# Minibinder variants against a DUF4440 domain-containing protein

The target is a DUF4440 domain-containing protein from Aquimarina.

Target sequence: MKNYFLLLLLVTGSVFSQNANTLKKTALRDAKATSKASVDRNLSQMLKYTHPNIFDAFGQEQLMETMNDNFRTMDAQNIKVKKSKIEEVAELKKEGKEYRCLIKNTVEMDFSGRSVVIKGSLFGFYDSKKSQWYFVESNKLLDDPDTQKLFPNFKTDIEIPLDEHIAEN

Starting binder sequence: LSKGKKNAFLASALVNPLAGRMIDGYIKLMANDMSEEKDREKAYKELQEIKKELVKEGATMEDILEAVSEKRDEALREEAKR

Predicted complex (target, then binder):
């Protein structure tokens, strides 16, 4: 019995497995890159991972100005990032025509000697043309009306956990 | 108050997740200054609402940090009355 259907299923299954693994690796790569860019205050690298909807709404000049203003405020208020860690790709799937993911991360911040650990998540959108991810703080997609205007009709089956804030001292 | 900067904090928080996390971390610290657990939870929710309103009005990060600190001080004064 010639069973080209069974052979096709085996080849297709292998390709899908490699594609999903590759997508997870690029999600970790890009999440780490944007996290490092924020810690290093590398504005051009932060813009690289900014979703086009955000970039188009505000433009490069305004985004750079607001990022610089935030860094100045952090310095004036003696606010430091002690640690920023990308923990895992908790979920990655295709929703409609777009691959999406949830990245769990941990940030430790110091406010004039008082520490807070934030366990949160980034929501990723894959750009297949650039083979690159864009990230947004996950909970803003759910609970911030101004963010929701930039992502109209946004819906996801990916579970977005609440952030945990752990104050130390 | 910095007005007319087209949601200055929102733009920053969308590009720099650390900015959003910084505000939420500050709110957690300010709320934790309450002596009772139920009061910490109440303060956390109230400070988050202040942040949300100021973001809608286009406030800067500096304005939000100041307002959160001032509301914490008010909550501490109310706690001392009990």
């Amino acid at each position: 019995m010639k069973n080209y259907f069974l052979l096709l299923l085996l080849v297709t299954g292998s390709v899908f497995s490699q594609n999903a693994n590759t997508l997870k690796k690029t999600a970790l790569r890009d999440a780490k890159a944007t996290s490092k860019a924020s810690v290093d205050r590398n504005l051009s690298q932060m813009l690289k991972y900014t979703h086009p909807n955000i970039f188009d709404a505000f433009g490069q000049e305004q985004l750079m100005e607001t990022m610089n203003d935030n860094f100045r405020t952090m310095d004036a208020q003696n606010i430091k990032v002690k640690k920023s860690k990308i923990e895992e790709v908790a979920e990655l799937k295709k929703e409609g025509k777009e691959y999406r993911c949830l990245i769990k991360n941990t940030v430790e911040m110091d406010f004039s000697g008082r520490s807070v650990v934030i366990k949160g998540s980034l929501f990723g959108f894959y750009d297949s043309k650039k083979s690159q991810w864009y990230f947004v703080e996950s909970n803003k997609l759910l609970d911030d009306p101004d963010t929701q205007k930039l992502f109209p009709n946004f819906k996801t089956d990916i579970e977005i956990p609440l952030d945990e804030h752990i104050a130390e001292n | 108050l910095s007005k007319g900067k087209k949601n200055a904090f929102l733009a920053s928080a969308l590009v720099n997740p650390l900015a959003g996390r910084m505000i939420d971390g500050y709110i957690k610290l300010m709320a934790n200054d309450m002596s009772e657990e139920k009061d910490r939870e109440k303060a956390y929710k109230e400070l988050q609402e202040i942040k949300k309103e100021l973001v809608k009005e286009g406030a800067t990060m500096e304005d939000i940090l100041e307002a959160v600190s001032e509301k914490r001080d008010e909550a501490l004064r109310e706690e001392a009355k009990r």

All structures and binding outcomes described here are computed predictions, not measurements.

## 1. Tyr44→Ser and Glu62→His

Tyr44→Ser in binder helix 3 and Glu62→His in helix 4 leave the ranking about the same. Both positions are peripheral: Tyr44 only grazes target His165, serine makes no lasting contact, and His62 brushes target Thr73, as the glutamate does, along with Gln77. Binder Leu29 loses a backbone hydrogen bond to target Arg114 at no evident cost. The starting design remains the running best.

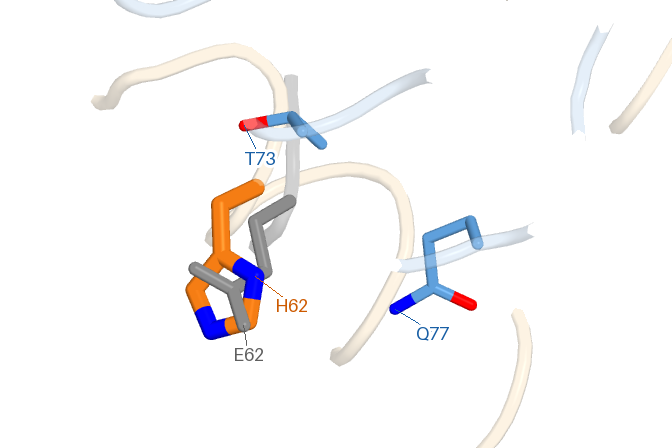
Glu62→His beside target Thr73 and Gln77, with the old side chain gray, the new one orange and target residues blue. These views use one predicted model apiece and draw its polar contacts as dashes; only those that persist from model to model count as bonds in the text.

## 2. Asn7→His and Asn16→Ile

With Asn7→His in helix 1 and Asn16→Ile in the following loop, the design ranks about level with the running best. Asn16 hydrogen-bonds to target Ser38 and rests against Met46; isoleucine, having no polar group, lies against target Met67 instead. Position 7 hardly participates in either form. Binder Leu18 gains a backbone hydrogen bond to target Glu137 while some nearby packing disappears, so the effects may cancel. Neither mutation is kept.

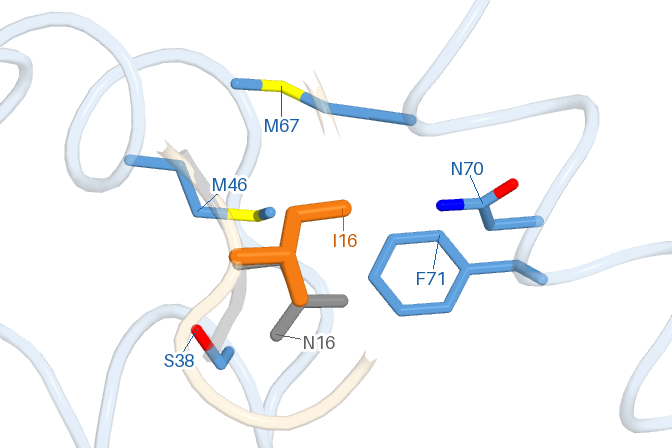
Asn16→Ile among target Ser38, Met46 and Met67.

## 3. Asn32→Met and Asp33→Asn

Asn32→Met and Asp33→Asn, both in helix 2, give a predicted loss. Asp33 forms a salt bridge with target Arg114, which the neutral amide reduces to a hydrogen bond. Met32 only skims target Arg114, Ala167 and Asn169. The missing charge pair is a plausible cause, although the mutations are not tested separately. Both are dropped.

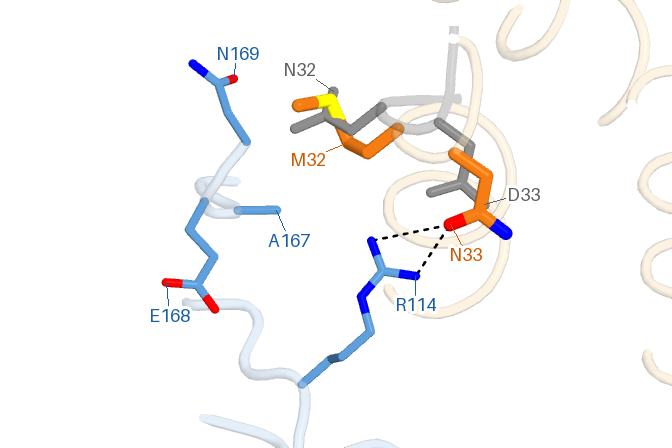
Asn32→Met and Asp33→Asn near target Arg114, Ala167 and Asn169.

## 4. Ser12→Ala and Asn32→Ser

Pairing Ser12→Ala in helix 1 with Asn32→Ser in helix 2 makes no clear difference. Alanine still sits against target Thr66 but lacks the hydroxyl that bonds to Asn70, while Ser32 adds a hydrogen bond to target Arg114. Binder Arg21 also loses its salt bridges to target Glu137 and Asp163, hinting that they are dispensable. The running best is unchanged.

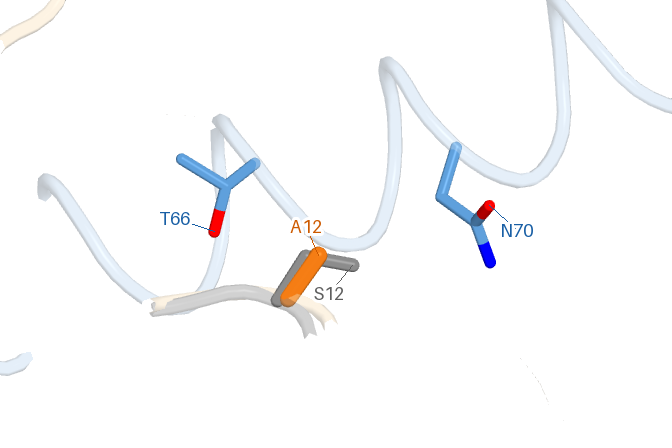
Ser12→Ala next to target Thr66 and Asn70.

## 5. Leu18→Ser and Asp33→Pro

The design carrying Leu18→Ser and Asp33→Pro in helix 2 ranks lower. Leu18 fits against target Ser38 and Val107; the smaller serine bonds to Ser38 but no longer reaches the valine. Proline gives up the salt bridge to target Arg114 and tends to disturb helices, and binder Leu29 loses its backbone bond to that arginine. Either mutation could explain the result, and neither is retained.

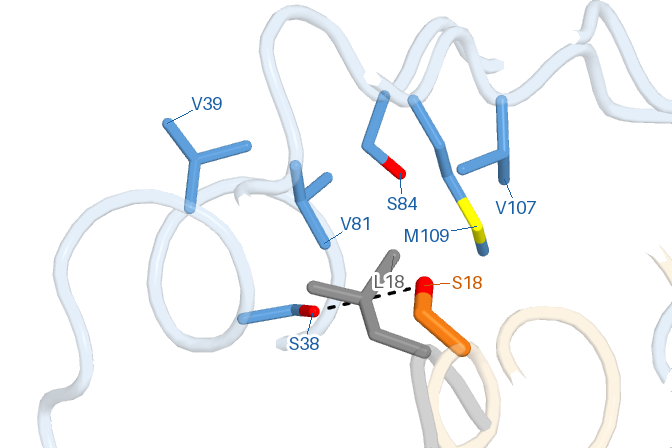
Leu18→Ser with target Ser38, Val81 and Val107.

## 6. Val15→Ser and Arg21→Tyr

Val15→Ser in helix 1 and Arg21→Tyr in helix 2 produce a predicted gain. Position 15 leaves target Met46, Leu63 and Met67 for the more polar Thr50. Tyr21 forgoes arginine's salt bridges, keeps the hydrogen bond to target Asn105 and lies against Asn105, Val107 and Ile118. An aromatic ring with a polar tip plausibly suits these strands, but the gain belongs to the pair. This design becomes the running best.

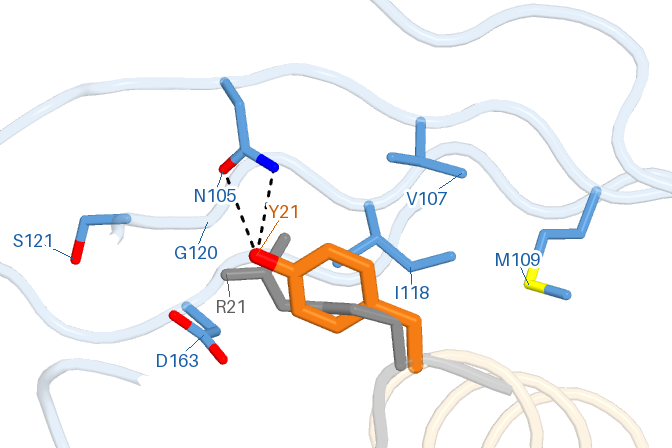
Arg21→Tyr beside target Asn105, Val107 and Ile118.

## 7. Leu10→Lys and Gly25→Ala

After Leu10→Lys in helix 1 and Gly25→Ala in helix 2, the ranking holds steady. Lysine preserves leucine's contact with target Asp146 and adds a salt bridge to it. Alanine's methyl group meets target Phe111, Val116 and Ile118, where glycine makes only glancing contact. These additions look favorable, so the contacts do not explain the flat result. Both mutations are set aside.

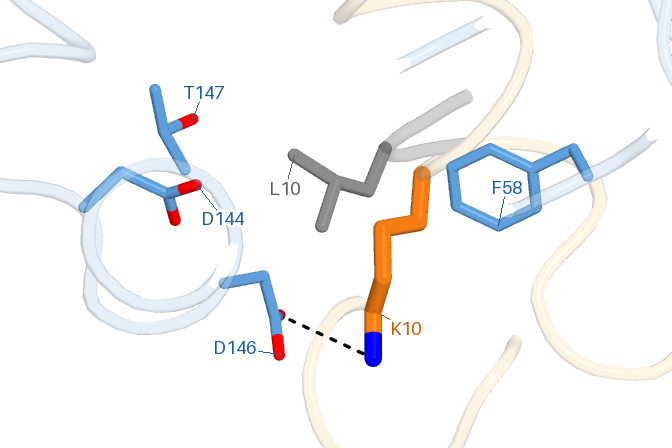
Leu10→Lys near target Phe58 and Asp146.

## 8. Ala13→Leu and Leu14→Phe

Ala13→Leu and Leu14→Phe, neighbors in helix 1, bring neither a predicted gain nor a loss. Leu13 reaches target Lys140, and Phe14 extends leucine's contacts with target Ile54 and Thr147 to Val136, Lys140 and Leu150. Meanwhile, binder Asn16 loses its hydrogen bond to target Ser38. There seems to be room for more bulk but no net reward for it, and the pair is not carried forward.

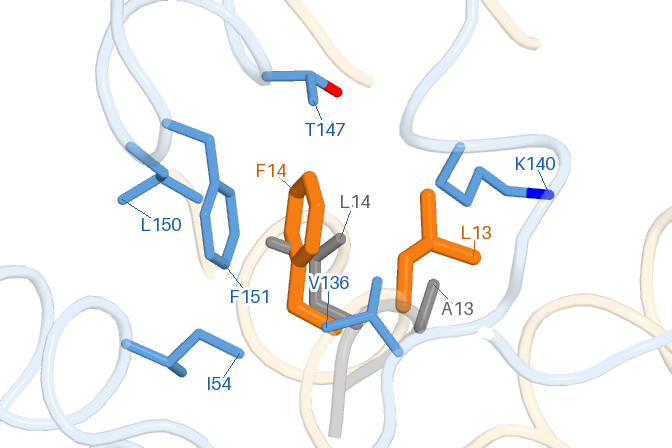
Leu14→Phe and Ala13→Leu among target Ile54, Val136, Lys140, Thr147 and Leu150.

## 9. Asp24→Glu and Tyr26→Glu

Introducing Asp24→Glu and Tyr26→Glu into helix 2 results in a predicted loss. Glu24 stays against target His165 and escapes the nearby like charge of Asp163. Glu26, however, puts a carboxylate by hydrophobic target Ile79 and Phe111, probably a poorer match than tyrosine's ring on Phe111. Binder Leu18, Tyr21 and Met22 also lose some packing against the target's strands. The running best stands.

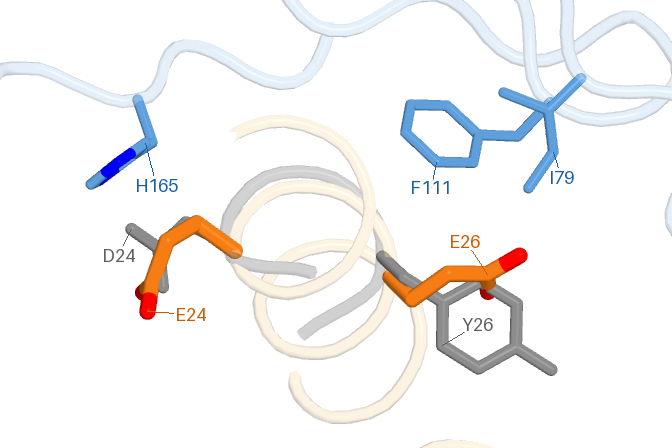
Asp24→Glu and Tyr26→Glu with target Ile79, Phe111 and His165.

## 10. Met22→His and Glu62→Asp

Met22→His in helix 2, together with Glu62→Asp in helix 4, ranks lower. Met22 nestles among target Met74, Ile79 and Met109, and histidine loses the Ile79 contact. Asp62 settles against target Thr73, which the glutamate only grazes. A polar ring in a hydrophobic patch is the likelier problem, though this step does not isolate it. Both mutations are discarded.

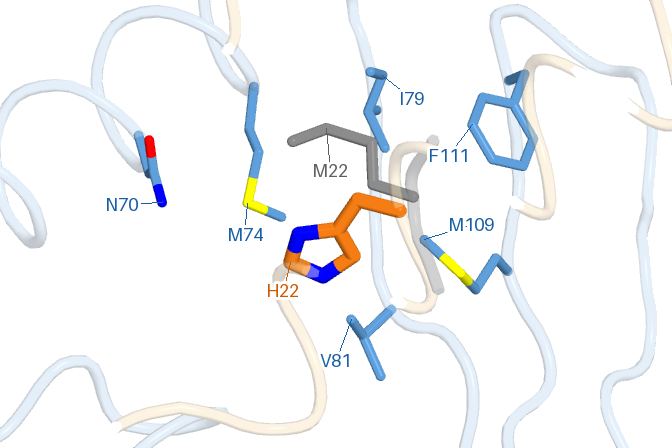
Met22→His among target Met74, Ile79 and Met109.

## 11. Tyr21→Arg and Met61→Phe

The reversion Tyr21→Arg in helix 2, combined with Met61→Phe in helix 4, ranks about the same as the running best. Arginine retains contact with target Ile118 but not Asn105 or Val107. Phe61 keeps methionine's contacts with target Asn70 and Thr73 and adds Asp69. Phenylalanine may be compensating, or Tyr21 may matter less in step 6 than its contacts suggest. Tyr21 and Met61 stay.

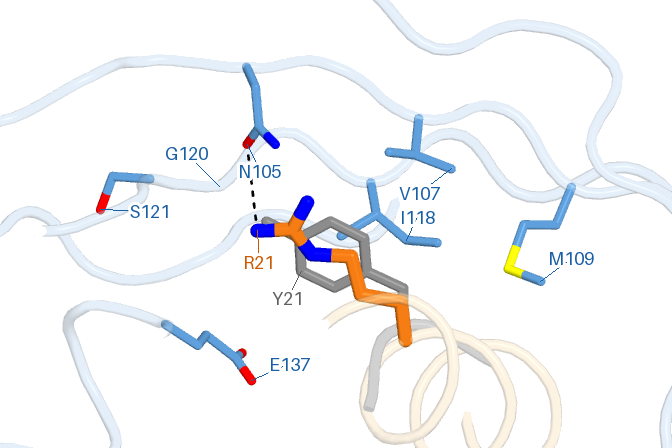
Tyr21→Arg beside target Asn105, Val107 and Ile118.

## 12. Ala13→Ser and Asn16→Asp

With Ala13→Ser in helix 1 and Asn16→Asp in the loop, the design ranks higher. Ser13 just brushes target Lys140, and Asp16 keeps asparagine's hydrogen bond to target Ser38 and its contact with Met46. Nearby, binder Ser12 and Ser15 now meet target Met67, and binder Pro17 meets target Thr34. A carboxylate may accept the hydrogen bond more strongly and seat the loop better, though Ser13 could also contribute. Both join the running best.

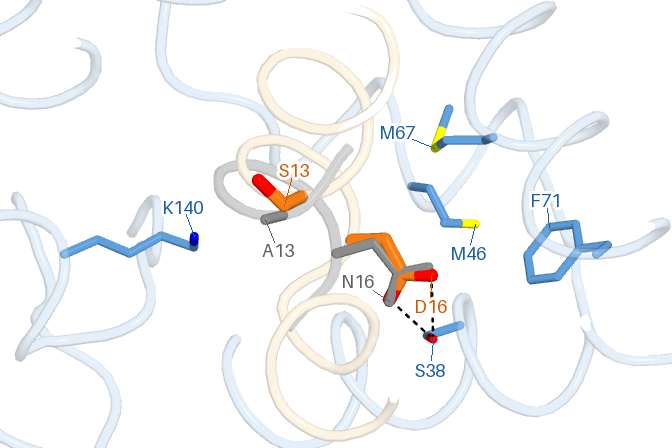
Asn16→Asp and Ala13→Ser with target Ser38, Met46, Met67 and Lys140.

## 13. Lys28→Val and Met61→Phe

Lys28→Val in helix 2 and Met61→Phe in helix 4 have little net effect on the ranking. The shorter valine touches target His165 but no longer Ala167, and binder Asp24 loses its contact with His165. Phe61 adds target Met74 to the existing Asn70 and Thr73 contacts. As in step 11, phenylalanine appears tolerated without a demonstrated benefit. Neither mutation is adopted.

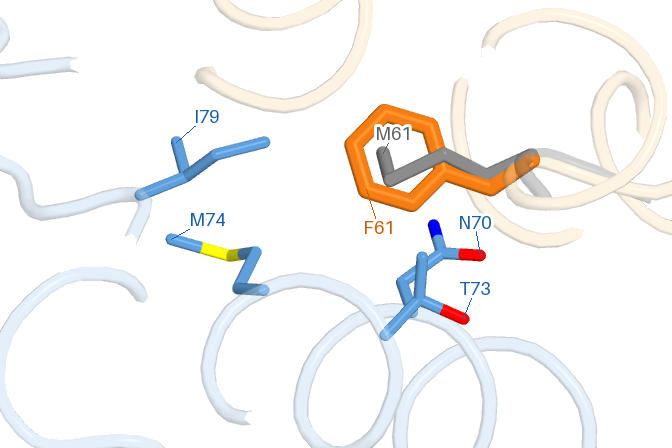
Met61→Phe near target Asn70, Thr73 and Met74.

## 14. Ala8→Thr and Leu14→Met

The helix 1 mutations Ala8→Thr and Leu14→Met leave the design roughly tied with the running best. Position 8 only skims target Thr66 with either side chain. Met14 keeps target Ile54 and Thr147 and reaches Val136 and Leu150, much as phenylalanine does in step 8. Leucine appears sufficient for this patch, and the running best does not change.

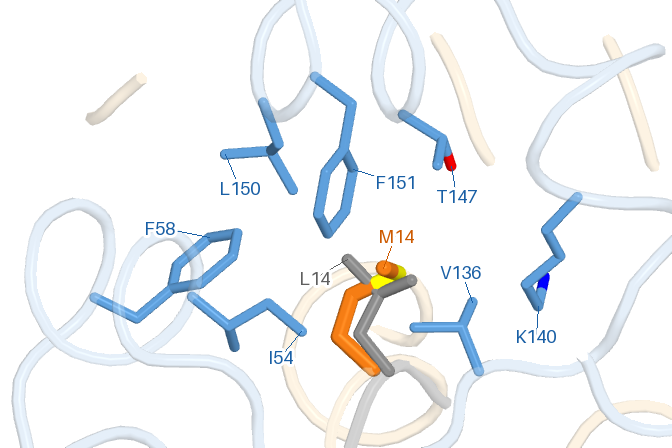
Leu14→Met among target Ile54, Val136, Thr147 and Leu150.

## 15. Asp16→Met

On its own, Asp16→Met in the loop gives a predicted loss. Methionine lies against target Met46 and Phe71 but does not replace aspartate's hydrogen bond to Ser38. Binder Ser12 and Ser15 lose target Met67, and Ser15 also loses a hydrogen bond to target Thr50. Since isoleucine roughly matches asparagine in step 2, the inference is that aspartate offers something beyond simply having a hydrogen bond, perhaps a better-seated loop. Asp16 is retained.

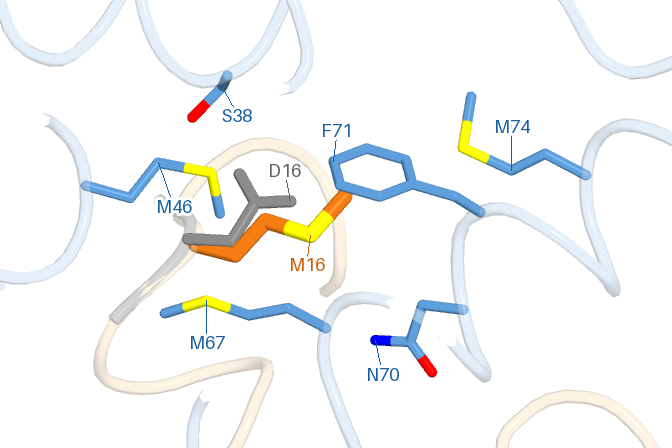
Asp16→Met beside target Ser38, Met46, Met67 and Phe71.

## 16. Leu10→Arg

Leu10→Arg in helix 1 leaves the ranking essentially unchanged. Leucine touches target Phe58 and Asp146; arginine stays on the phenylalanine and forms a salt bridge with the aspartate. Elsewhere, contacts are reshuffled, and binder Lys5 loses a salt bridge to target Glu65. Together with step 7, this suggests little net value in a charge pair here. Leu10 stays.

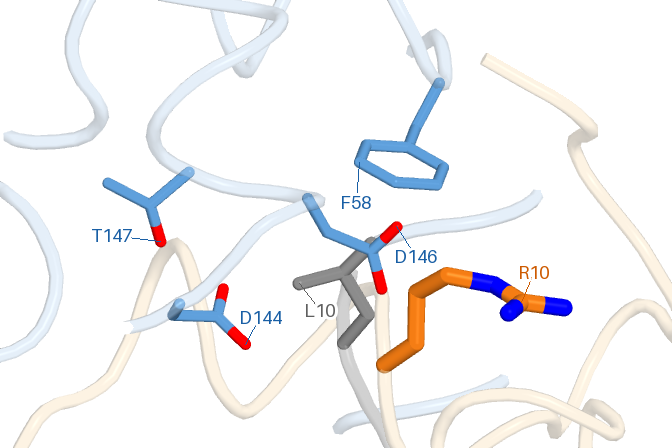
Leu10→Arg next to target Phe58 and Asp146.

## 17. Met22→Ile

The single mutation Met22→Ile in helix 2 yields a predicted gain. In the running best, methionine contacts target Met74 and Met109; isoleucine holds these and also reaches Ile79. Binder Ser12 gains a backbone hydrogen bond to target Thr66, and binder Pro17 meets target Ser38. A branched, less flexible hydrophobic side chain probably fits this patch better, consistent with the lower rank of the histidine design in step 10. Ile22 enters the running best.

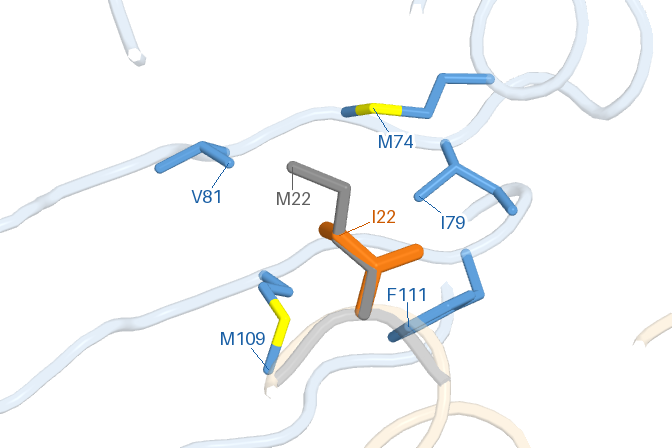
Met22→Ile among target Met74, Ile79 and Met109.

## 18. Met61→His

Met61→His in helix 4 ranks lower. Methionine spans target Asn70 and Thr73, whereas histidine touches only Asn70. The hydrogen bonds from binder Ser12 to target Asn70 and from binder Ser15 to target Thr50 also disappear. Because phenylalanine appears tolerated here, histidine's polarity is a likelier cause than its ring shape. Met61 is kept.

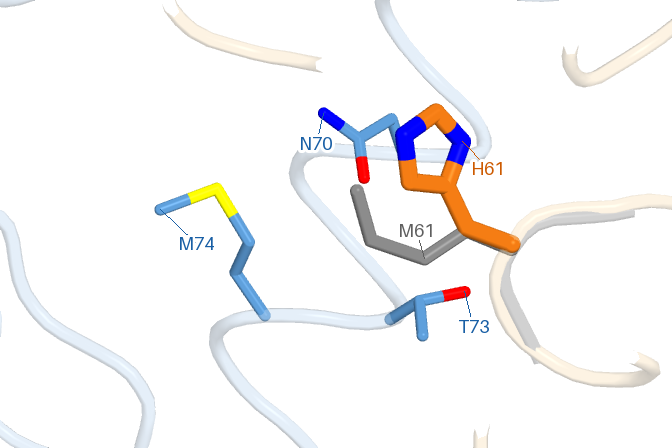
Met61→His near target Asn70, Thr73 and Met74.

## The resulting design

The best design overall comes from step 17. It carries Ala13→Ser, Val15→Ser, Asn16→Asp, Arg21→Tyr and Met22→Ile, ranks far higher than the start, and has a confidently predicted interface.

Final binder sequence: LSKGKKNAFLASSLSDPLAGYIIDGYIKLMANDMSEEKDREKAYKELQEIKKELVKEGATMEDILEAVSEKRDEALREEAKR

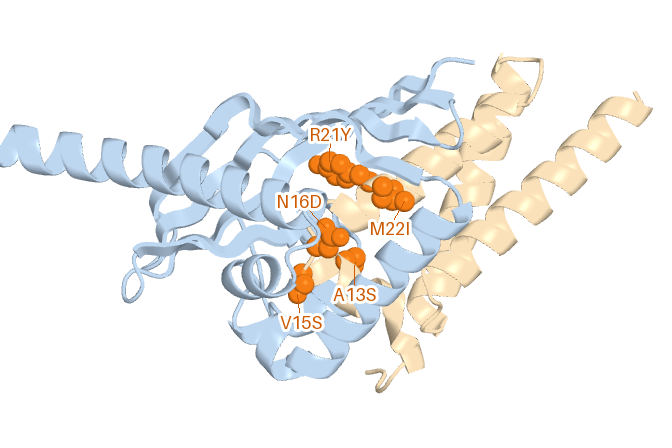
The whole final complex, with the target pale blue, the binder pale orange and side chains that differ from the start as orange spheres.

## What this target wants from a binder

The predictions favor an interface carried by helix 1, helix 2 and the loop between them. Helix 2 presents a largely hydrophobic face, with Leu18 against target Ser38 and Val81, Ile22 among target Met74, Ile79 and Met109, and Tyr26 and Leu29 on target Phe111. Isoleucine at 22 has the most direct support. Binder Tyr21 bonds to target Asn105 and covers the neighboring strands, although its benefit is not separated from that of Ser15.

Around the loop, the favored side chains are small and polar: aspartate at 16 bonding to target Ser38, and, less certainly, serine at 15 bonding to target Thr50. Further out, the predictions favor keeping binder Asp33 opposite target Arg114 and a nonpolar residue at 61 across target Asn70 and Thr73. Leucine suffices at binder positions 10 and 14, where positive charge and larger side chains, respectively, add contacts without a predicted gain.

The clearest things to avoid in the binder are methionine at 16 and histidine at 61. Paired mutations also argue, more tentatively, against polar or charged replacements at 18, 22 and 26, and against removing the negative charge at 33.